Nanobody design against Staphylococcus aureus 50S ribosomal protein L4

Target, ribosomal protein L4: KMRRLALRSALSFKVQENGLTVVDAFNFEAPKTKELKNVLSTLEQPKKVLVVTENEDVNVELSARNIPGVQVTTAKGLNVLDITNADSLVITEAAANKVEEVLG

Starting nanobody, numbered sequentially along its chain: QVQLVETGGGLVQAGGSLRLSCATSGFNLNAYNGGWYRQAPGKERELVASIRFNGRTYYADSVKGRFTISRDNAKNTISLEMNSLKPDDTAVYYCNIWPFFDRRPSNWGQGTQVTVSS

Here is the predicted structure of the unmutated complex.
Amino acid sequence: KMRRLALRSALSFKVQENGLTVVDAFNFEAPKTKELKNVLSTLEQPKKVLVVTENEDVNVELSARNIPGVQVTTAKGLNVLDITNADSLVITEAAANKVEEVLG
Amino acid sequence: QVQLVETGGGLVQAGGSLRLSCATSGFNLNAYNGGWYRQAPGKERELVASIRFNGRTYYADSVKGRFTISRDNAKNTISLEMNSLKPDDTAVYYCNIWPFFDRRPSNWGQGTQVTVSS
């Protein structure tokens, strides 16, 4: 779609700022806010973090709900506004694969 | 600025081994794919091996089973271990990287010469 060029540009700016990090997976069986915080802290993430999962992951979403500055979206829901508003992106490997299929 | 420095080339006899290393600087390699290419005199540059951001690898048929590509994100390096070298492997070897969401960039360094004598 026409948004592919804009999305690629937004992601390019983010990676040039060292603001894009790929992680394996969260694999939460229940909401785990402390666990999510720990993952984000070890990744040198600034205040506003956009977490990108392959598909909707209710446990990740609920884990993030109580962390100020953390927003969750899916690979399909990834958009220029959310990327631009975030200080950094944390994307799962599975989500990155899906993004690569669309943009690469 | 993105900088790529290829090292590890040299002269080796057929059947020998070399390990090429590509040091990158200026950013987090975690979100990038990487590849090793080569160009022999009078030939087009060809992809030899690549490694995705997730570790998945690809090898050209001519090197499969003999070459191993690897990455070390903590050291910002991509390496190519070359075993059972043949005279046909003689070429300048180049490293490149590109973000997983983008087309491969054409930023080429100086390369490192690998010469395999019979």

All structures and binding effects described here come from computational prediction, not from experiment.

Problem: With the starting nanobody as the baseline, what does N30L+Y32V+P99M+F101T do?

Solution: It is expected to reduce affinity greatly. In the baseline, CDR3 residue Phe101 lies against target Arg8, Leu11, Ser12, Val15 and Leu103, while Pro99 has no stable partner. In CDR1, Asn30 hydrogen-bonds to the backbone of target Val22, and Tyr32 meets target Val15. The variant cannot be placed reliably on the target. Losing the Phe101 ring is a plausible cause, but no change is isolated.

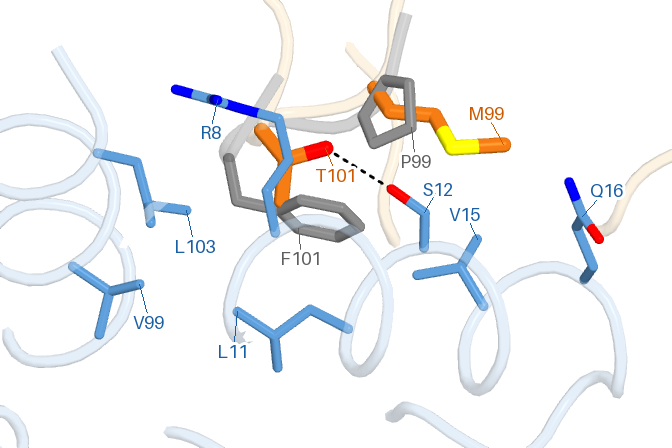
F101T and P99M near target Leu11, Val15 and Leu103, with old side chains gray, new ones orange and target residues blue. Each close-up shows one of several predicted models, with close polar atoms joined by dashes; the text counts only contacts that most of the models share.

Problem: How does Y32L, in CDR1, fare alone?

Solution: Predicted affinity stays about the same, and the baseline stands. Leucine gives up tyrosine's contact with target Val15, while the binder's Asn33 and Phe100 pick up contacts with target Glu100. The ring's contribution appears to be small or readily offset.

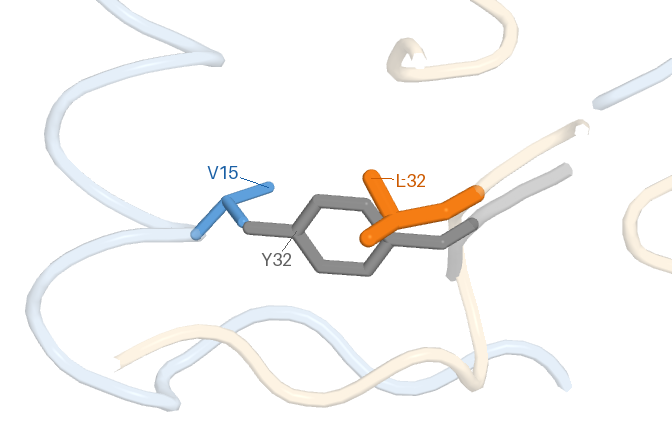
Y32L beside target Val15.

Problem: What follows from D102P, in CDR3?

Solution: The change is expected to reduce affinity. Asp102 forms a salt bridge with target Arg8, whereas proline rests against target Ser12. Neighboring Phe101 leaves target Val15 and gains target Gly104, suggesting that proline's constrained backbone shifts the loop unfavorably.

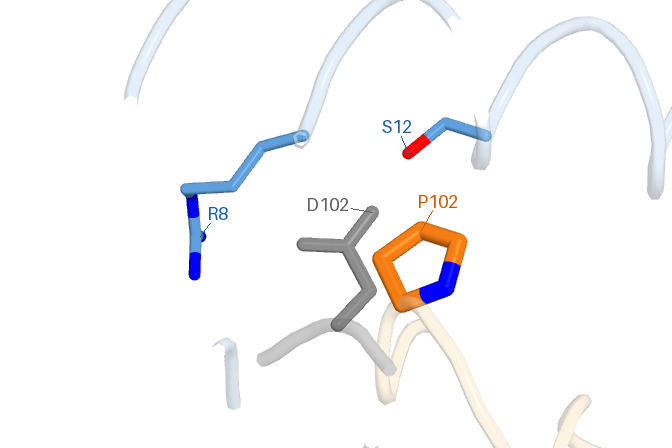
D102P with target Arg8 and Ser12.

Problem: How does A31F+F53H+F100Y+F101R compare with the baseline?

Solution: A large reduction in affinity is expected, and no reliable binding arrangement emerges. Baseline Ala31 only grazes the target, Phe53 covers target Val22, Glu93, Ala96 and Asn97, and Phe100 sits among target Val22, Ile91, Ala96 and Val99. Adding a hydroxyl at binder position 100 and a charge at 101 may suit their largely nonpolar surroundings poorly, although the four effects cannot be separated.

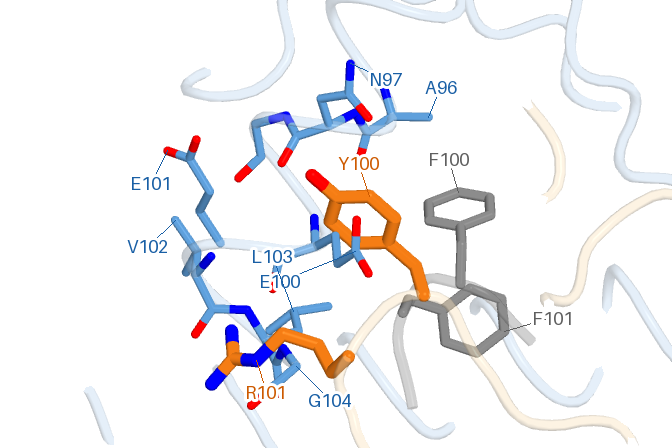
F101R and F100Y, laid onto the baseline's pose, near target Ala96, Glu100 and Leu103.

Problem: What is the effect of F53M, in CDR2?

Solution: Methionine is expected to reduce affinity. It keeps phenylalanine's contacts with target Val22 and Ala96 but loses Glu93 and Asn97, and binder Asn30 stops packing against target Val22. A flexible chain probably covers this helix face less well than a flat ring.

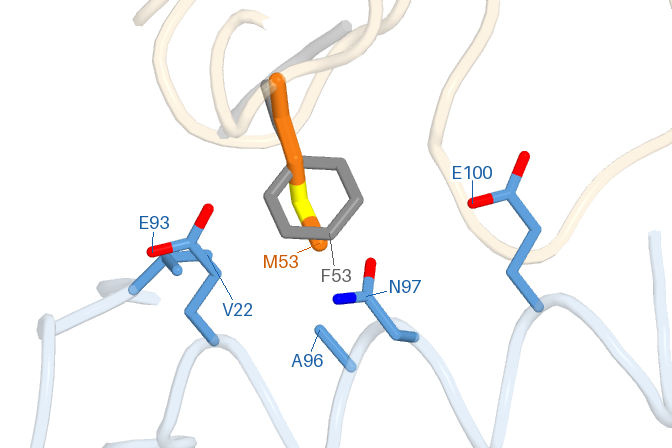
F53M among target Val22, Glu93, Ala96 and Asn97.

Problem: What happens with R52H, also in CDR2?

Solution: Affinity is expected to be essentially unchanged, so Arg52 stays. Its salt bridge with target Glu100 gives way to a hydrogen bond and packing between histidine and the same glutamate. A polar partner seems sufficient here, even without a full positive charge.

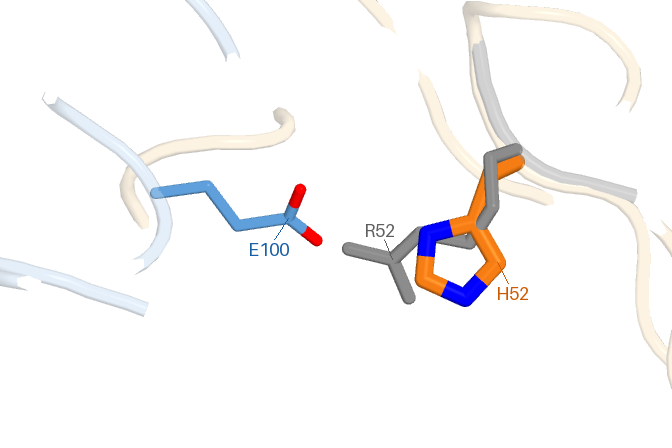
R52H facing target Glu100.

Problem: How does the variant N30W+F53V+N54R+F101L fare?

Solution: It is expected to reduce affinity sharply, and its position on the target is uncertain. It replaces the asparagines that hydrogen-bond to target Val22 and Asn97 with bulky residues, and shrinks two broadly contacting rings to aliphatic side chains. Any of these changes could contribute.

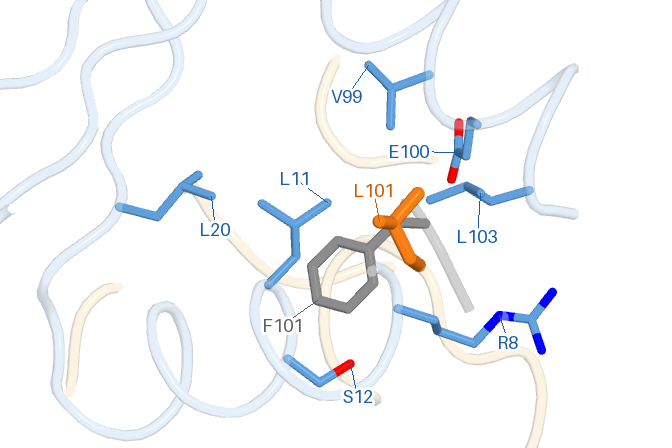
F101L near target Leu11, Ser12, Leu20 and Leu103.

Problem: What does F53H do on its own?

Solution: Little difference in affinity is predicted, and Phe53 is retained. Histidine still lies against target Ala96 and Asn97, loses Val22, and hydrogen-bonds to Glu93, Asn97 and Glu100. Set beside methionine, this suggests that a flat ring suits the site, with polar bonds able to make up for some nonpolar contact.

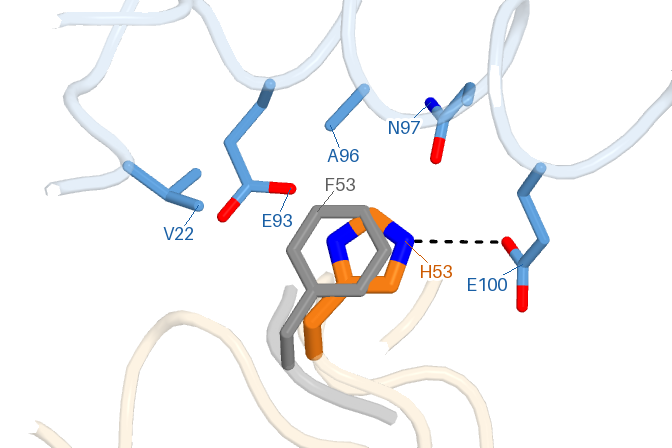
F53H with target Glu93, Ala96, Asn97 and Glu100.

Problem: What results from N30W+Y32M+R52N+N54K, spanning CDR1 and CDR2?

Solution: Greatly reduced affinity is expected, with no dependable model of the complex. The side chains that bond to the target's Val22 backbone, Glu100 and Asn97 are all replaced at once, as is the ring on target Val15. Their combined loss may be responsible, but so may the bulk of tryptophan.

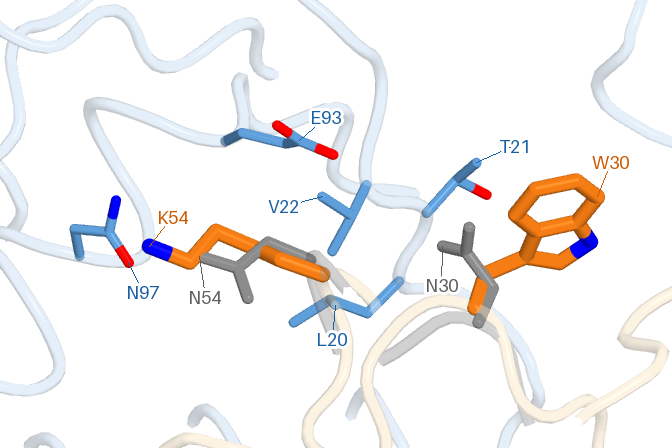
N54K and N30W near target Val22, Glu93 and Asn97.

Problem: How does D102S, in CDR3, compare with the baseline?

Solution: It is expected to enhance affinity and becomes the new baseline. Serine gives up the salt bridge with target Arg8 and only brushes Ser12 and Gly104, while binder Phe101 also leaves Arg8. Target Glu100 gains a hydrogen bond from binder Asn33 and packing from Phe100. Serine may let the loop settle in a way proline does not, but the same gains accompany the neutral Y32L and F53H, so the contacts do not fully explain the result.

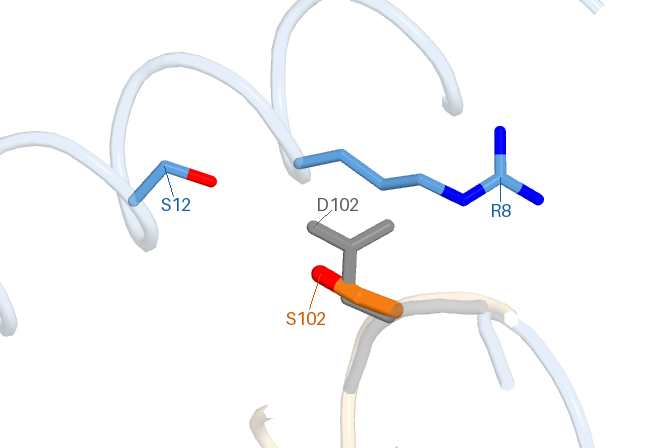
D102S with target Arg8 and Ser12.

Problem: With Ser102 in place, what does F100Q do?

Solution: This single change is expected to reduce affinity greatly. Phe100 nestles among target Leu20, Ile91, Ala96, Val99 and Glu100, whereas glutamine merely skims Ser12, Val15 and Glu100. Binder Asn33, Phe53 and Phe101 each lose a contact too, and new ones from Ala31 and Pro99 do not compensate. The ring probably anchors the interface in a hydrophobic patch that a polar amide cannot fill.

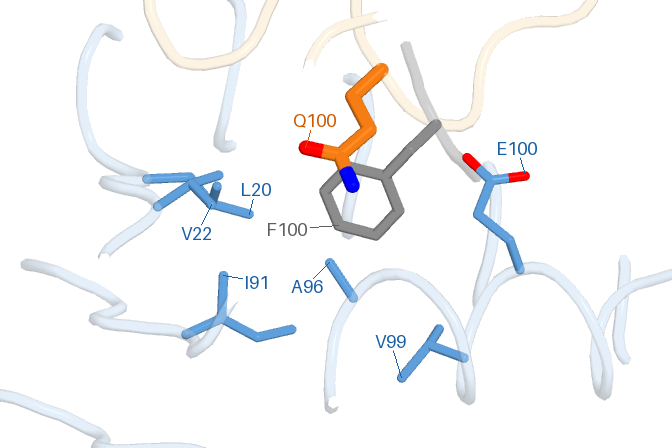
F100Q among target Leu20, Ile91, Ala96 and Val99.

Problem: What is the outcome of F27N+A31P+N54S+Y58N?

Solution: Enhanced affinity is expected, and all four changes enter the baseline. In CDR1, Pro31 presses against target Val15, which alanine only grazes. In CDR2, Ser54 keeps contact with target Glu93 but lacks the hydrogen bond to Asn97, and Phe53 gains contact with target Glu93. Position 27 remains at the fringe and 58 has no stable partner. Proline may help through packing or by stiffening its loop, but the credit belongs to the group.

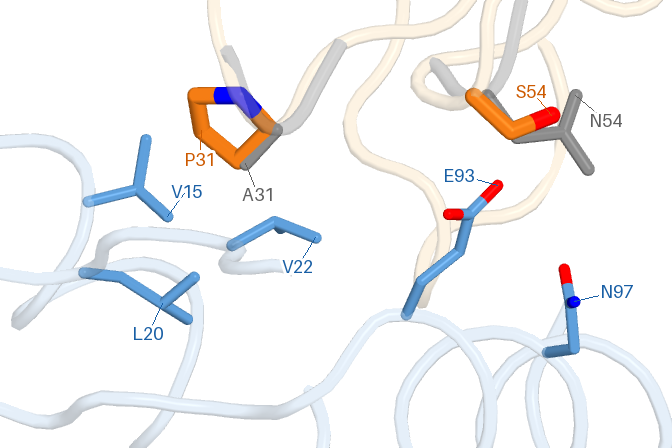
A31P and N54S with target Val15, Glu93 and Asn97.

Problem: What follows from R103N, in CDR3?

Solution: Predicted affinity holds roughly level, and Arg103 stays. Asparagine removes a positive charge close to target Arg8 and lightly touches target Gly104, while binder Phe53 loses target Glu93. The repulsion may be weak, or its relief may be offset.

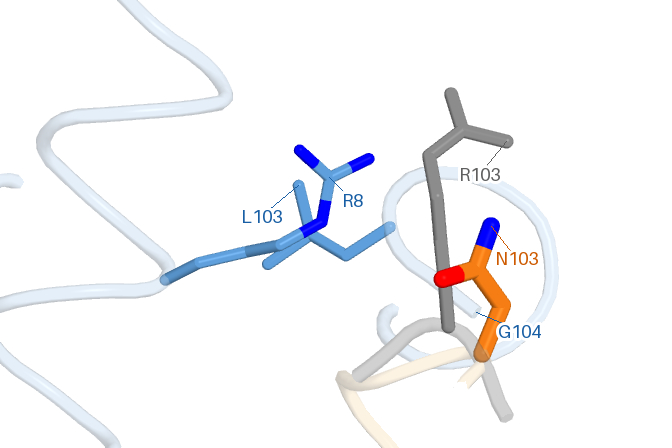
R103N near target Arg8 and Gly104.

Problem: How does N30S+P31R+R52P+F53I fare?

Solution: The variant is expected to reduce affinity severely and has no trustworthy placement. It replaces the binder's hydrogen-bonding Asn30, the proline on target Val15, the salt-bridge partner of target Glu100 and the ring over target Ala96. Proline at 52 could also distort CDR2, though no single cause is established.

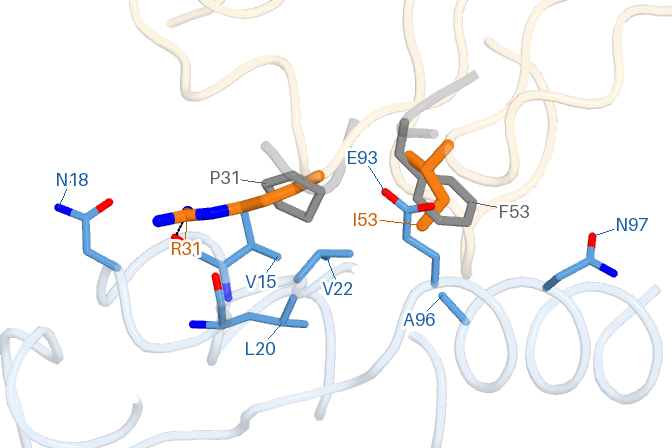
F53I and P31R near target Val15, Val22 and Ala96.

Problem: What does S54L do in CDR2?

Solution: Leucine is expected to reduce affinity. Like serine, it contacts target Glu93, but adjacent Phe53 loses its packing against target Glu93 and Asn97. Binder Arg52 gains a hydrogen bond to that asparagine, apparently too little to compensate. The branched, nonpolar side chain may disturb the neighboring ring.

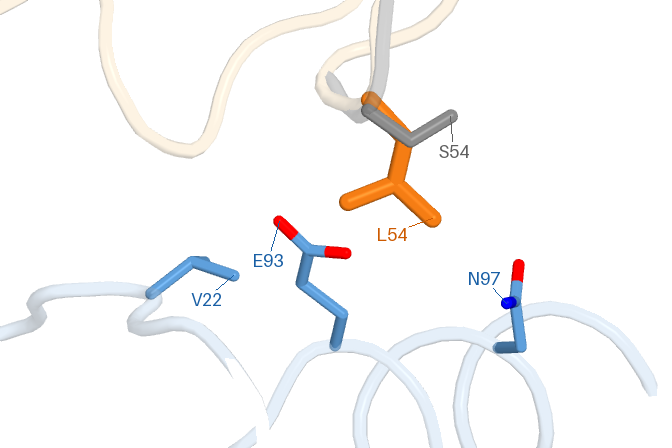
S54L with target Glu93 and Asn97.

Problem: What happens with N28K+P31A+N33V+R103G?

Solution: A steep reduction in affinity is expected. Position 28 loses its backbone hydrogen bond to target Asn18, Ala31 only skims target Val15, and Val33 cannot keep asparagine's hydrogen bond to target Glu100. Gly103 makes no lasting contact. Binder Phe53 and Phe100 also lose packing, so a loosened CDR1 may unsettle the other loops.

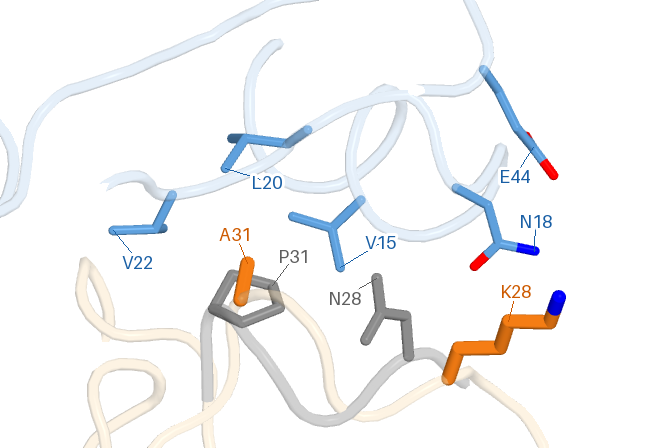
P31A and N28K near target Val15, Asn18 and Glu44.

Problem: What does N28K do by itself?

Solution: It is expected to leave affinity about the same and is not kept. Lysine retains the backbone hydrogen bond to target Asn18, makes further contacts with it and bonds to target Thr21. Extra contacts thus need not bring a predicted gain, and N28K alone does not account for the preceding variant's loss.

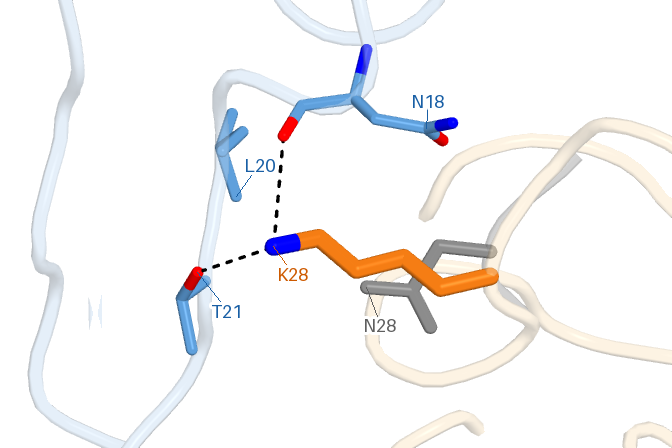
N28K with target Asn18 and Thr21.

Problem: How does N28L+S54N+S102D+P105A compare with the baseline?

Solution: It is expected to enhance affinity and takes over as the baseline. Leu28 keeps the backbone bond to target Asn18 and adds packing there. Asn54 restores the hydrogen bond to target Asn97, Asp102 rests against target Arg8, and position 105 has no steady contact before or after. Two changes undo earlier accepted ones, so a residue's value may depend on its surroundings, or the other changes may outweigh a cost.

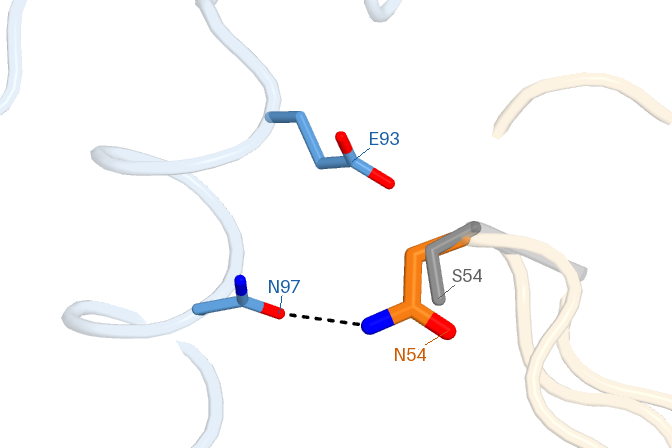
S54N with target Glu93 and Asn97.

Problem: What is the effect of N54L on this baseline?

Solution: Affinity is expected to be greatly reduced. Leucine touches target Glu93 and Asn97 but cannot form asparagine's side-chain hydrogen bond, and binder Phe53 again loses target Asn97. Both leucine variants point to a preference for a small polar residue on this polar part of the helix.

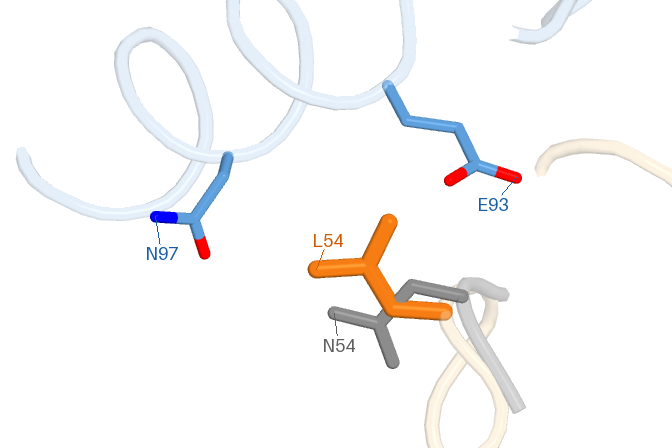
N54L with target Glu93 and Asn97.

The best design overall is F27N+N28L+A31P+Y58N+P105A, with positions 54 and 102 back at their starting residues. Together, these changes are expected to enhance affinity greatly over the starting nanobody, and the interface is predicted with confidence.

Final nanobody: QVQLVETGGGLVQAGGSLRLSCATSGNLLNPYNGGWYRQAPGKERELVASIRFNGRTNYADSVKGRFTISRDNAKNTISLEMNSLKPDDTAVYYCNIWPFFDRRASNWGQGTQVTVSS

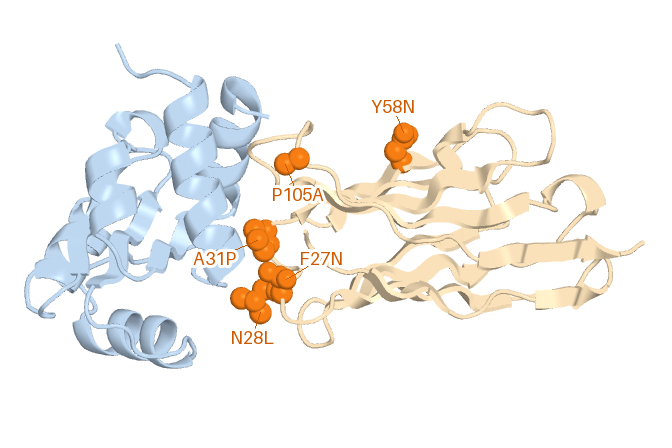
The final complex, with the target pale blue, the binder pale orange and side chains that differ from the start as orange spheres.

The predictions favor a binder with two large hydrophobic rings in CDR3. Phe100 lies among target Leu20, Val22, Ile91, Ala96 and Val99, while Phe101 covers target Leu11, Ser12, Val15, Leu20 and Leu103. The evidence is firmer for Phe100, since Phe101 is only ever changed alongside other residues.

In CDR2, they favor arginine or histidine at 52 facing target Glu100, a flat ring at 53 over target Ala96 and Asn97, and a small polar residue at 54 beside target Glu93. In CDR1, the favored design has backbone bonds to target Asn18, proline at 31, and Asn30 and Asn33 bonding to the target's Val22 backbone and Glu100, though their separate contributions are unresolved.

Binder positions 28, 32 and 103 tolerate some substitution, and 102 accepts serine or aspartate. The predictions disfavor glutamine at 100, methionine at 53, leucine at 54, proline at 102, and replacing several of the main ring or hydrogen-bonding side chains at once.